The target was an aminotransferase class I/II-fold pyridoxal phosphate-dependent enzyme from Pseudomonadota, possibly a single domain of it.

Target sequence: MIATRTTLSQQLTALGFEVLPSAANFIFVRHPAHDAASLAAELRAHSIIVRHFRQPRIEQYLRISIGSDAECAALVQVLTERVGA

Starting antibody Fv, with heavy (HC) and light (LC) chains each numbered sequentially: VH: EVQLQESGPSLVKPSQTLSLTCSVTGDSITRGAWSWIRKFPGNKLEYMGYILINGITTYHPSLKSRISITRDTSKNQYYLQLNSVTTEDTATYYCARRTRGYWGQGTSVTVSS VL: DIVLTQSPATLSVTPGDSVSLSCRASQSVLDLLHWYQQKSHESPRLLIKYATTRLSGIPSRFSGSGSGTDFTLSINSVETEDFGMYFCQQIYGRPITFGGGTKLEIK

Here is the predicted structure of the unmutated complex.
């Protein structure tokens, strides 16, 4: 859990995400150049479910539950393809 | 540079299984999502499904009962199996890397007695 | 299924003309829409991803705009090599779907 959360946070930070500090089994993330609703829809199209909030002050954040290392790797790959290069 | 090439039979009889191979060079199929798309006579495109880096597949709902997409990472190949074909499965079949714009040249498959 | 309706079905132009191709979705797809070109005897070629992002190597005369349900592919000063079919694709919903295509042909 903690090692997976730390690794995921580092990988998303490398992609330009802002990752909020967390001690829970989930993290909150946003990307300054990419709309959260679009990112969530992209992930859902790959059967990866994250939570996107509708409230104006937090609408650009996604809540990502920390799953297995394989689930986290798939999530990072989809986001790399979307926001990378 | 990434290249994809489809291979397999050009003629399949009704009720048989269509099996195609996509051979990929220039990148590892363990990176990204890899798709099968087909183009029917009359220029209609259908997205059949794809496979992710962790092996999870997503299929078009109308094909779900008869489609299988698999891979062999040691050969850098991925495969399409489509069971119980009919003449309505006659199409040009493409393999493609999702969102990166790499497509194979396509292989024409006719389903006929 | 999300239906993508492309118009016009055929667009006849002279090289040098500027044109706009329309793609309308039956429901919002946000910016999760791509544009492809397919010339005779060739594979589809990805031109624009995520409604507006031109792929590397695609000429600057191609541009994409729109979001939600209405999308446009624009070709500024059509060249002879641009004739062929153009398809839009949405990746928002399942199944992923394509539009019926617009044929760009010489007048």
């Amino acid at each position: 859990m903690i090692a997976t959360r730390t690794t995921l946070s580092q990988q998303l930070t490398a992609l330009g995400f802002e990752v909020l500090p967390s001690a829970a089994n989930f993290i909150f993330v946003r990307h300054p150049a990419h709309d959260a609703a679009s990112l969530a829809a992209e992930l859902r199209a790959h059967s990866i479910i994250v939570r996107h909030f509708r409230q104006p002050r937090i609408e650009q954040y996604l809540r990502i539950s920390i799953g297995s290392d394989a689930e986290c790797a798939a999530l990072v790959q989809v986001l790399t393809e979307r926001v990378g290069a | 540079e990434v290249q994809l090439q489809e291979s397999g039979p050009s003629l399949v009889k009704p009720s048989q299984t269509l099996s195609l191979t996509c051979s990929v060079t220039g990148d590892s199929i363990t990176r990204g999502a890899w798709s099968w798309i087909r183009k029917f006579p009359g220029n209609k495109l259908e997205y059949m499904g794809y496979i992710l880096i962790n092996g999870i597949t997503t299929y078009h709902p109308s094909l779900k009962s008869r489609i299988s997409i698999t891979r062999d990472t040691s050969k850098n190949q991925y495969y399409l199996q489509l069971n119980s074909v009919t003449t309505e499965d006659t199409a040009t079949y493409y393999c493609a890397r999702r969102t990166r714009g790499y497509w194979g040249q396509g292989t024409s498959v006719t389903v006929s007695s | 299924d999300i239906v993508l309706t492309q118009s016009p079905a055929t667009l006849s132009v002279t090289p040098g003309d500027s044109v706009s191709l329309s793609c309308r979705a039956s429901q919002s797809v946000l910016d999760l829409l791509h544009w492809y070109q397919q010339k005779s005897h060739e594979s589809p070629r990805l031109l624009i991803k995520y409604a507006t992002t031109r792929l590397s190597g695609i000429p600057s005369r191609f541009s994409g705009s729109g979001s939600g349900t209405d999308f446009t592919l624009s070709i500024n000063s059509v060249e002879t090599e641009d004739f062929g079919m153009y398809f839009c694709q949405q990746i928002y919903g399942r199944p992923i779907t394509f539009g019926g295509g617009t044929k760009l042909e010489i007048k």

All structures and effects of sequence changes described here were predicted by computer, not measured.

The first mutant had lysine in place of HC Arg31, isoleucine in place of HC Tyr50 and glutamine in place of HC Arg97, and its predicted affinity increased. The starting antibody had lacked a reliable binding mode, but now Ile50, in CDR-H2, lay lightly against target His46. Neither Lys31 nor Gln97 made a lasting contact, so these positions explained little of the gain. All three swaps entered the working design.

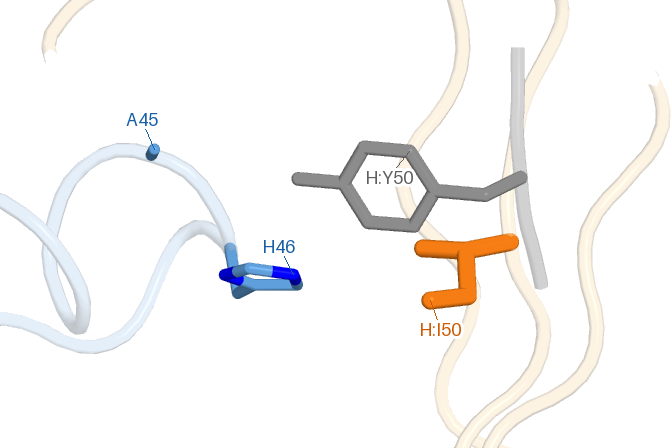
Isoleucine in place of HC Tyr50 near target Ala45 and His46, with the old side chain gray, the new one orange and target residues blue. Here and below, any dashes link polar atoms that lie close in one sampled model; a bond that most other predictions lack is treated as absent in the text.

With arginine in place of HC Leu52, phenylalanine in place of LC Tyr92 and lysine in place of LC Arg94, predicted binding was far weaker. Leu52 had rested on target His46 and Gln77. In CDR-L3, Tyr92 had covered target Ala41, while Arg94 lay on Ala45 and hydrogen-bonded to Ser47. The mutant could not be placed reliably, perhaps because a charge suited the leucine's site poorly, and it was dropped.

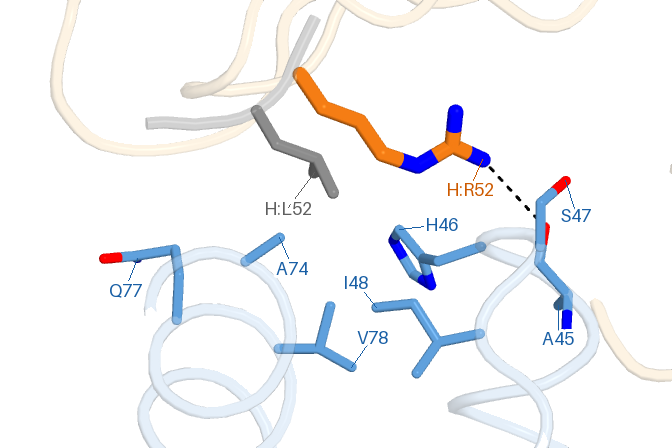
Arginine in place of HC Leu52, with target His46, Gln77 and Val78.

Tyrosine in place of HC Ala33, together with serine in place of HC Ile50, brought a large predicted loss. Ala33, in CDR-H1, had only grazed target Gln77 and Glu81, as Ile50 had His46. The ring may have lacked room, or serine may have offered too little nonpolar surface. No clear binding mode remained, and the working design stood.

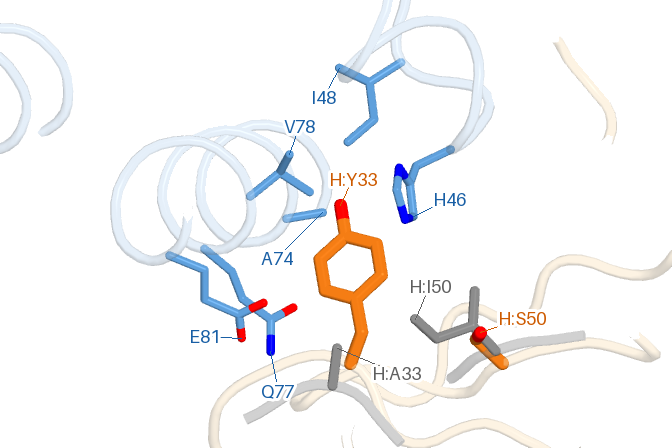
Tyrosine at HC 33 and serine at HC 50, overlaid on the earlier pose near target His46, Gln77 and Glu81.

The next mutant, with tyrosine in place of HC Leu52, phenylalanine in place of HC Asn54 and isoleucine in place of LC Asp31, was expected to have much lower affinity. Asn54 had hydrogen-bonded to the backbone of target Ala70. Asp31, in CDR-L1, had formed a hydrogen bond with target Ser38 and a salt bridge with Arg82. Nonpolar side chains could supply none of these bonds, which may explain why no definite complex emerged.

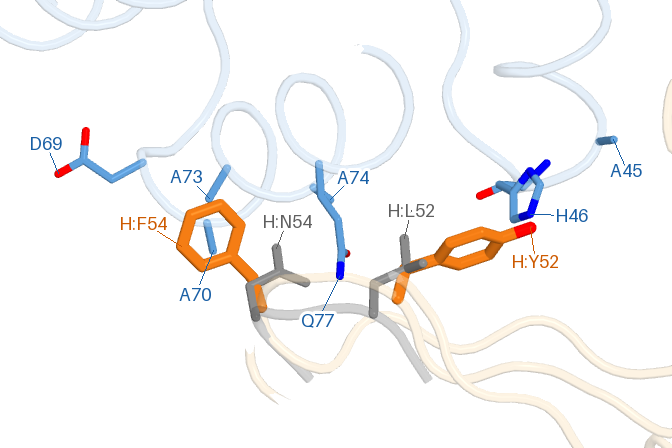
Phenylalanine at HC 54 and tyrosine at HC 52, overlaid on the earlier pose near target His46, Ala70 and Gln77.

The modelled interface deteriorated sharply with glutamine in place of LC Leu32 and valine in place of LC Tyr92. Both original residues had lain against target Ala41, and Leu32 also against Glu42. An exposed alanine on a helix offers a small nonpolar patch, which a polar amide and a shorter side chain probably covered less well. The antibody's position became uncertain, and neither swap was kept.

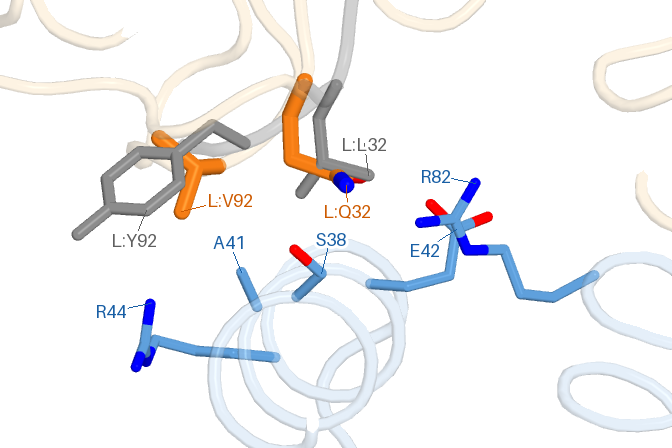
Glutamine at LC 32 and valine at LC 92, with target Ala41 and Glu42.

Histidine in place of HC Leu52, leucine in place of LC Tyr50 and aspartate in place of LC Tyr92 also gave much weaker predicted binding. Tyr50, in CDR-L2, had hydrogen-bonded to target Glu42 and leaned on both Glu42 and Arg82. Leucine could not make that bond, and the other swaps added polarity at packing sites. Any of them could have cost the mutant its defined pose.

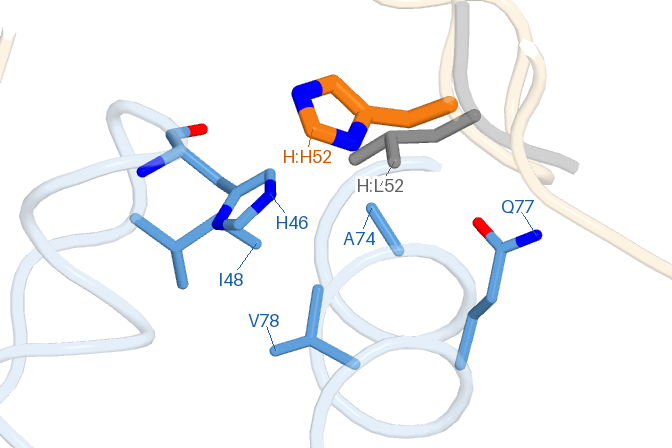
Histidine in place of HC Leu52, overlaid on the earlier pose near target His46 and Gln77.

Predicted affinity fell steeply with tyrosine in place of HC Ile50 and methionine in place of HC Asn54. The first swap restored the starting residue beside target His46, and the second removed the amide that had bonded to the Ala70 backbone. The binding mode was again unresolved, hinting that isoleucine had mattered earlier, although the paired swap prevented a firm conclusion.

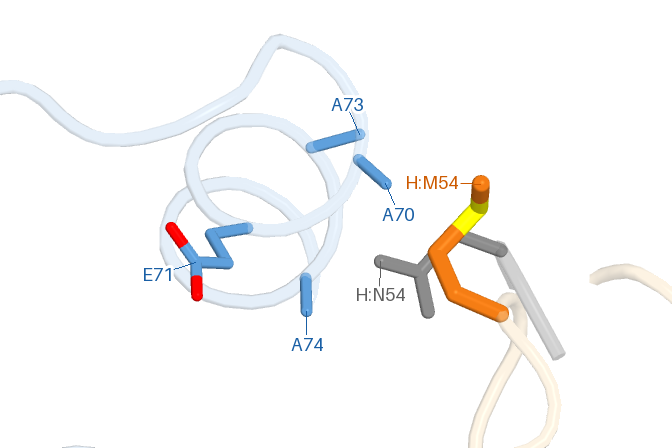
Methionine in place of HC Asn54, with target Ala70, Ala73 and Ala74.

Phenylalanine in place of both LC Tyr50 and LC Tyr92 produced a large predicted loss. Only the hydroxyl groups had been removed, yet no dependable complex formed in the model. Tyr50 had used its hydroxyl to bond with target Glu42, whereas Tyr92 had simply packed against Ala41, making position 50 the likelier cause. Both tyrosines stayed.

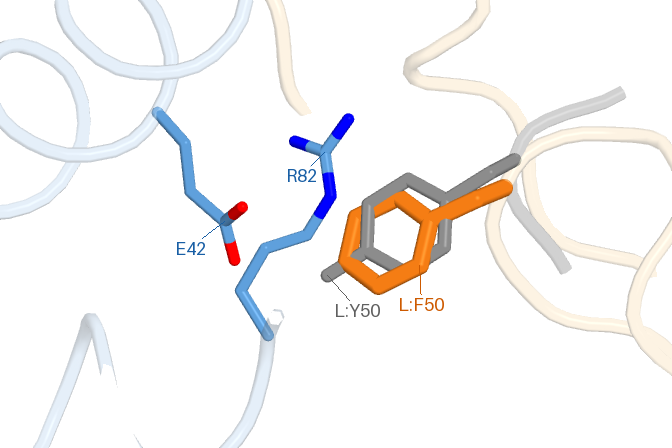
Phenylalanine in place of LC Tyr50, with target Glu42 and Arg82.

A mutant with phenylalanine in place of HC Leu52 and glutamine in place of LC Leu30 showed a decrease in predicted affinity. It held a recognizable pose, in which Phe52 kept target His46 and Gln77 and also reached Ala74 and Val78, while HC Ile56 met Ala70. Gln30, however, retained only target Ser38, where leucine had also covered Ala37. Lost nonpolar cover may have outweighed the new packing, or the ring may have fitted poorly. The working design was unchanged.

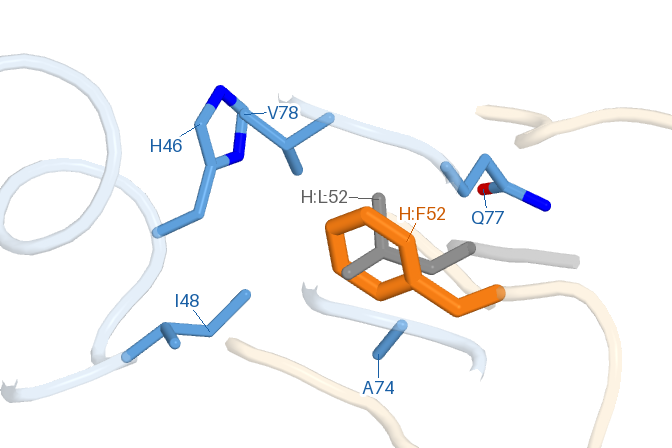
Phenylalanine in place of HC Leu52, with target His46, Ala74, Gln77 and Val78.

Valine in place of HC Ile50, isoleucine in place of HC Thr58 and asparagine in place of LC Tyr92 were together expected to reduce affinity greatly. Ile50 had just brushed target His46, and Thr58 the stretch from Ala45 to Ser47. Such faint contacts hardly explained the loss of a settled pose, though removing the ring from target Ala41 may have contributed.

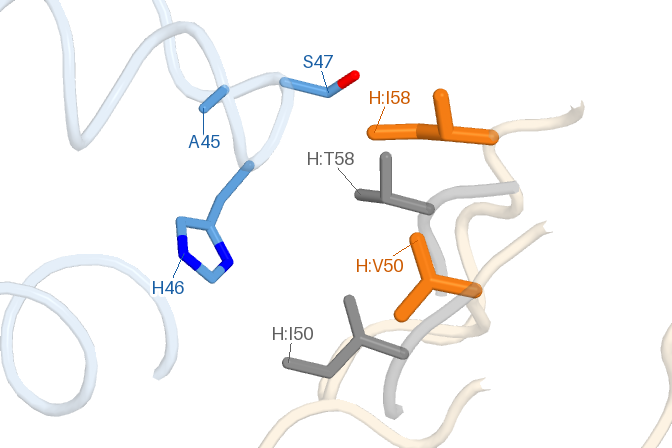
Isoleucine at HC 58 and valine at HC 50, with target Ala45, His46 and Ser47.

With serine in place of LC Asp31 and glutamine in place of LC Ile91, the modelled interface deteriorated badly. Serine could in principle still hydrogen-bond to target Ser38, but had no charge to pair with Arg82. Glutamine replaced a branched hydrocarbon that had pressed against target Glu42. The mutant found no convincing orientation and was set aside.

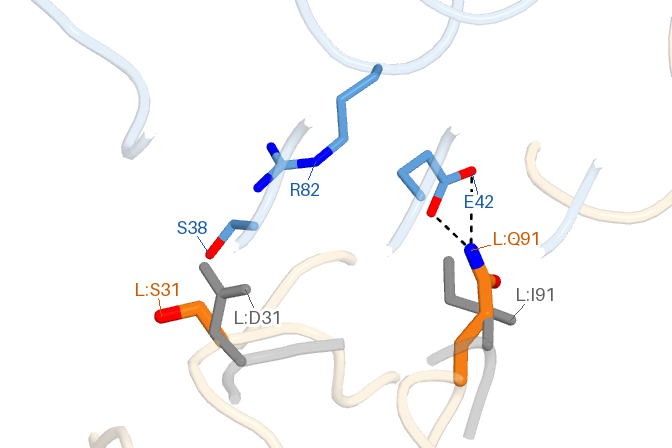
Glutamine at LC 91 and serine at LC 31, with target Ser38, Glu42 and Arg82.

Glycine in place of LC Asp31 and alanine in place of LC Leu32 left predicted binding far weaker. These truncations removed the carboxylate that had engaged target Ser38 and Arg82, and most of the side chain covering Ala41 and Glu42. CDR-L1 probably had too little left to hold the target, and its placement was no longer clear.

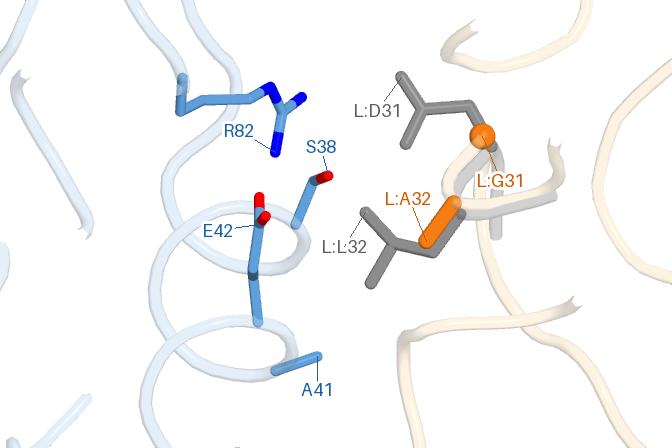
Alanine at LC 32 and glycine at LC 31, overlaid on the earlier pose near target Ser38, Ala41, Glu42 and Arg82.

A large predicted loss followed from glutamine in place of HC Gly32 and asparagine in place of LC Tyr50. Gly32 had bonded to target Gln77 through its backbone, which another residue might also do. Asparagine, however, lacked the reach and flat face that tyrosine had presented to target Glu42 and Arg82. With the complex poorly defined, the two effects could not be separated.

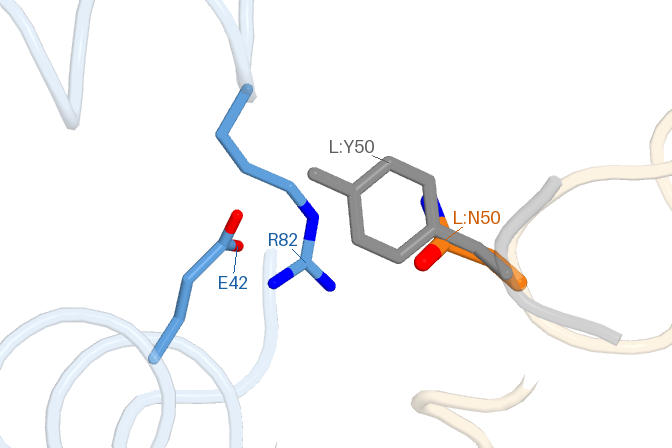
Asparagine in place of LC Tyr50, overlaid on the earlier pose near target Glu42 and Arg82.

Arginine in place of HC Leu52, alanine in place of LC Tyr92 and lysine in place of LC Arg94 lowered predicted affinity sharply. As in the earlier mutant with phenylalanine at LC 92, no trustworthy pose appeared. The shared swaps may have sufficed, by disturbing packing on target His46 and Gln77 or the bond to Ser47, but position 92 had changed both times.

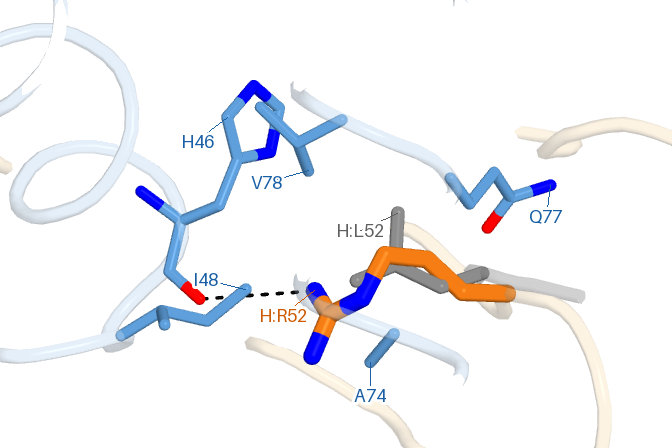
Arginine in place of HC Leu52, with target His46, Ala74 and Gln77.

Serine in place of HC Thr30 and leucine in place of HC Gly32 gave a large predicted gain. Leu32 preserved the backbone hydrogen bond to target Gln77 and added packing against Glu81. Ser30 touched Gln77 lightly, where threonine had made no persistent contact. Elsewhere, HC Leu52 reached target Val78, HC Gln97 bonded to Glu81, and HC Arg98 exchanged a hydrogen bond with His46 for one with the Val78 backbone. The heavy chain appeared to seat more fully on this helix, although neither swap was tested alone. Both were kept.

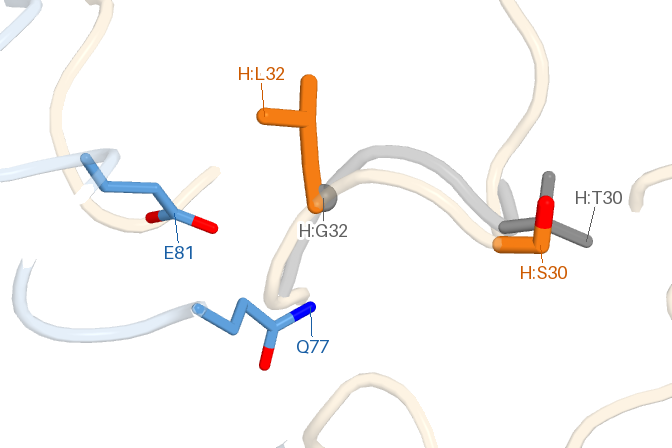
Leucine at HC 32 and serine at HC 30, with target Gln77 and Glu81.

This mutant was the best overall, differing from the start by HC Ser30, Lys31, Leu32, Ile50 and Gln97. Its predicted binding was far stronger than the starting antibody's, though the interface was modelled with only moderate confidence.

Final sequence: VH: EVQLQESGPSLVKPSQTLSLTCSVTGDSISKLAWSWIRKFPGNKLEYMGIILINGITTYHPSLKSRISITRDTSKNQYYLQLNSVTTEDTATYYCAQRTRGYWGQGTSVTVSS VL: DIVLTQSPATLSVTPGDSVSLSCRASQSVLDLLHWYQQKSHESPRLLIKYATTRLSGIPSRFSGSGSGTDFTLSINSVETEDFGMYFCQQIYGRPITFGGGTKLEIK

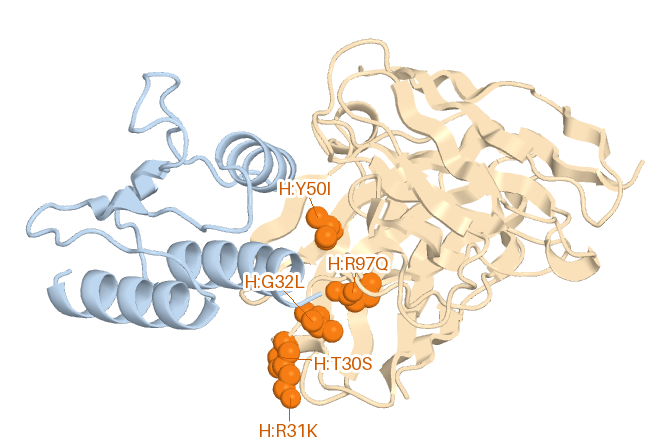
The final complex, with the target pale blue, the antibody pale orange and side chains differing from the start as orange spheres.

The predictions favored a binder that spanned two helical stretches of the target, Ala37 to His46 and Ala70 to Arg82, and gave their charges polar partners. HC Arg98 bridged Glu42 and Glu81, HC Gln97 and Thr99 hydrogen-bonded to Glu81, LC Tyr50 bonded to Glu42, and LC Asp31 paired with Arg82. Further hydrogen bonds joined HC Asn54 to the Ala70 backbone, and HC Thr58 and LC Arg94 to Ser47.

Around these bonds, the models favored aliphatic side chains at HC 32, 50, 52 and 53 and at LC 30, 32 and 91, with tyrosine at LC 92 over target Ala41. They disfavored mutants that removed the LC Asp31 charge, the LC Tyr50 hydroxyl or the HC Asn54 amide, shrank packing residues or made them polar, or put a charge or ring at HC 52. Because every mutant combined swaps, these preferences remained inferences about the individual positions.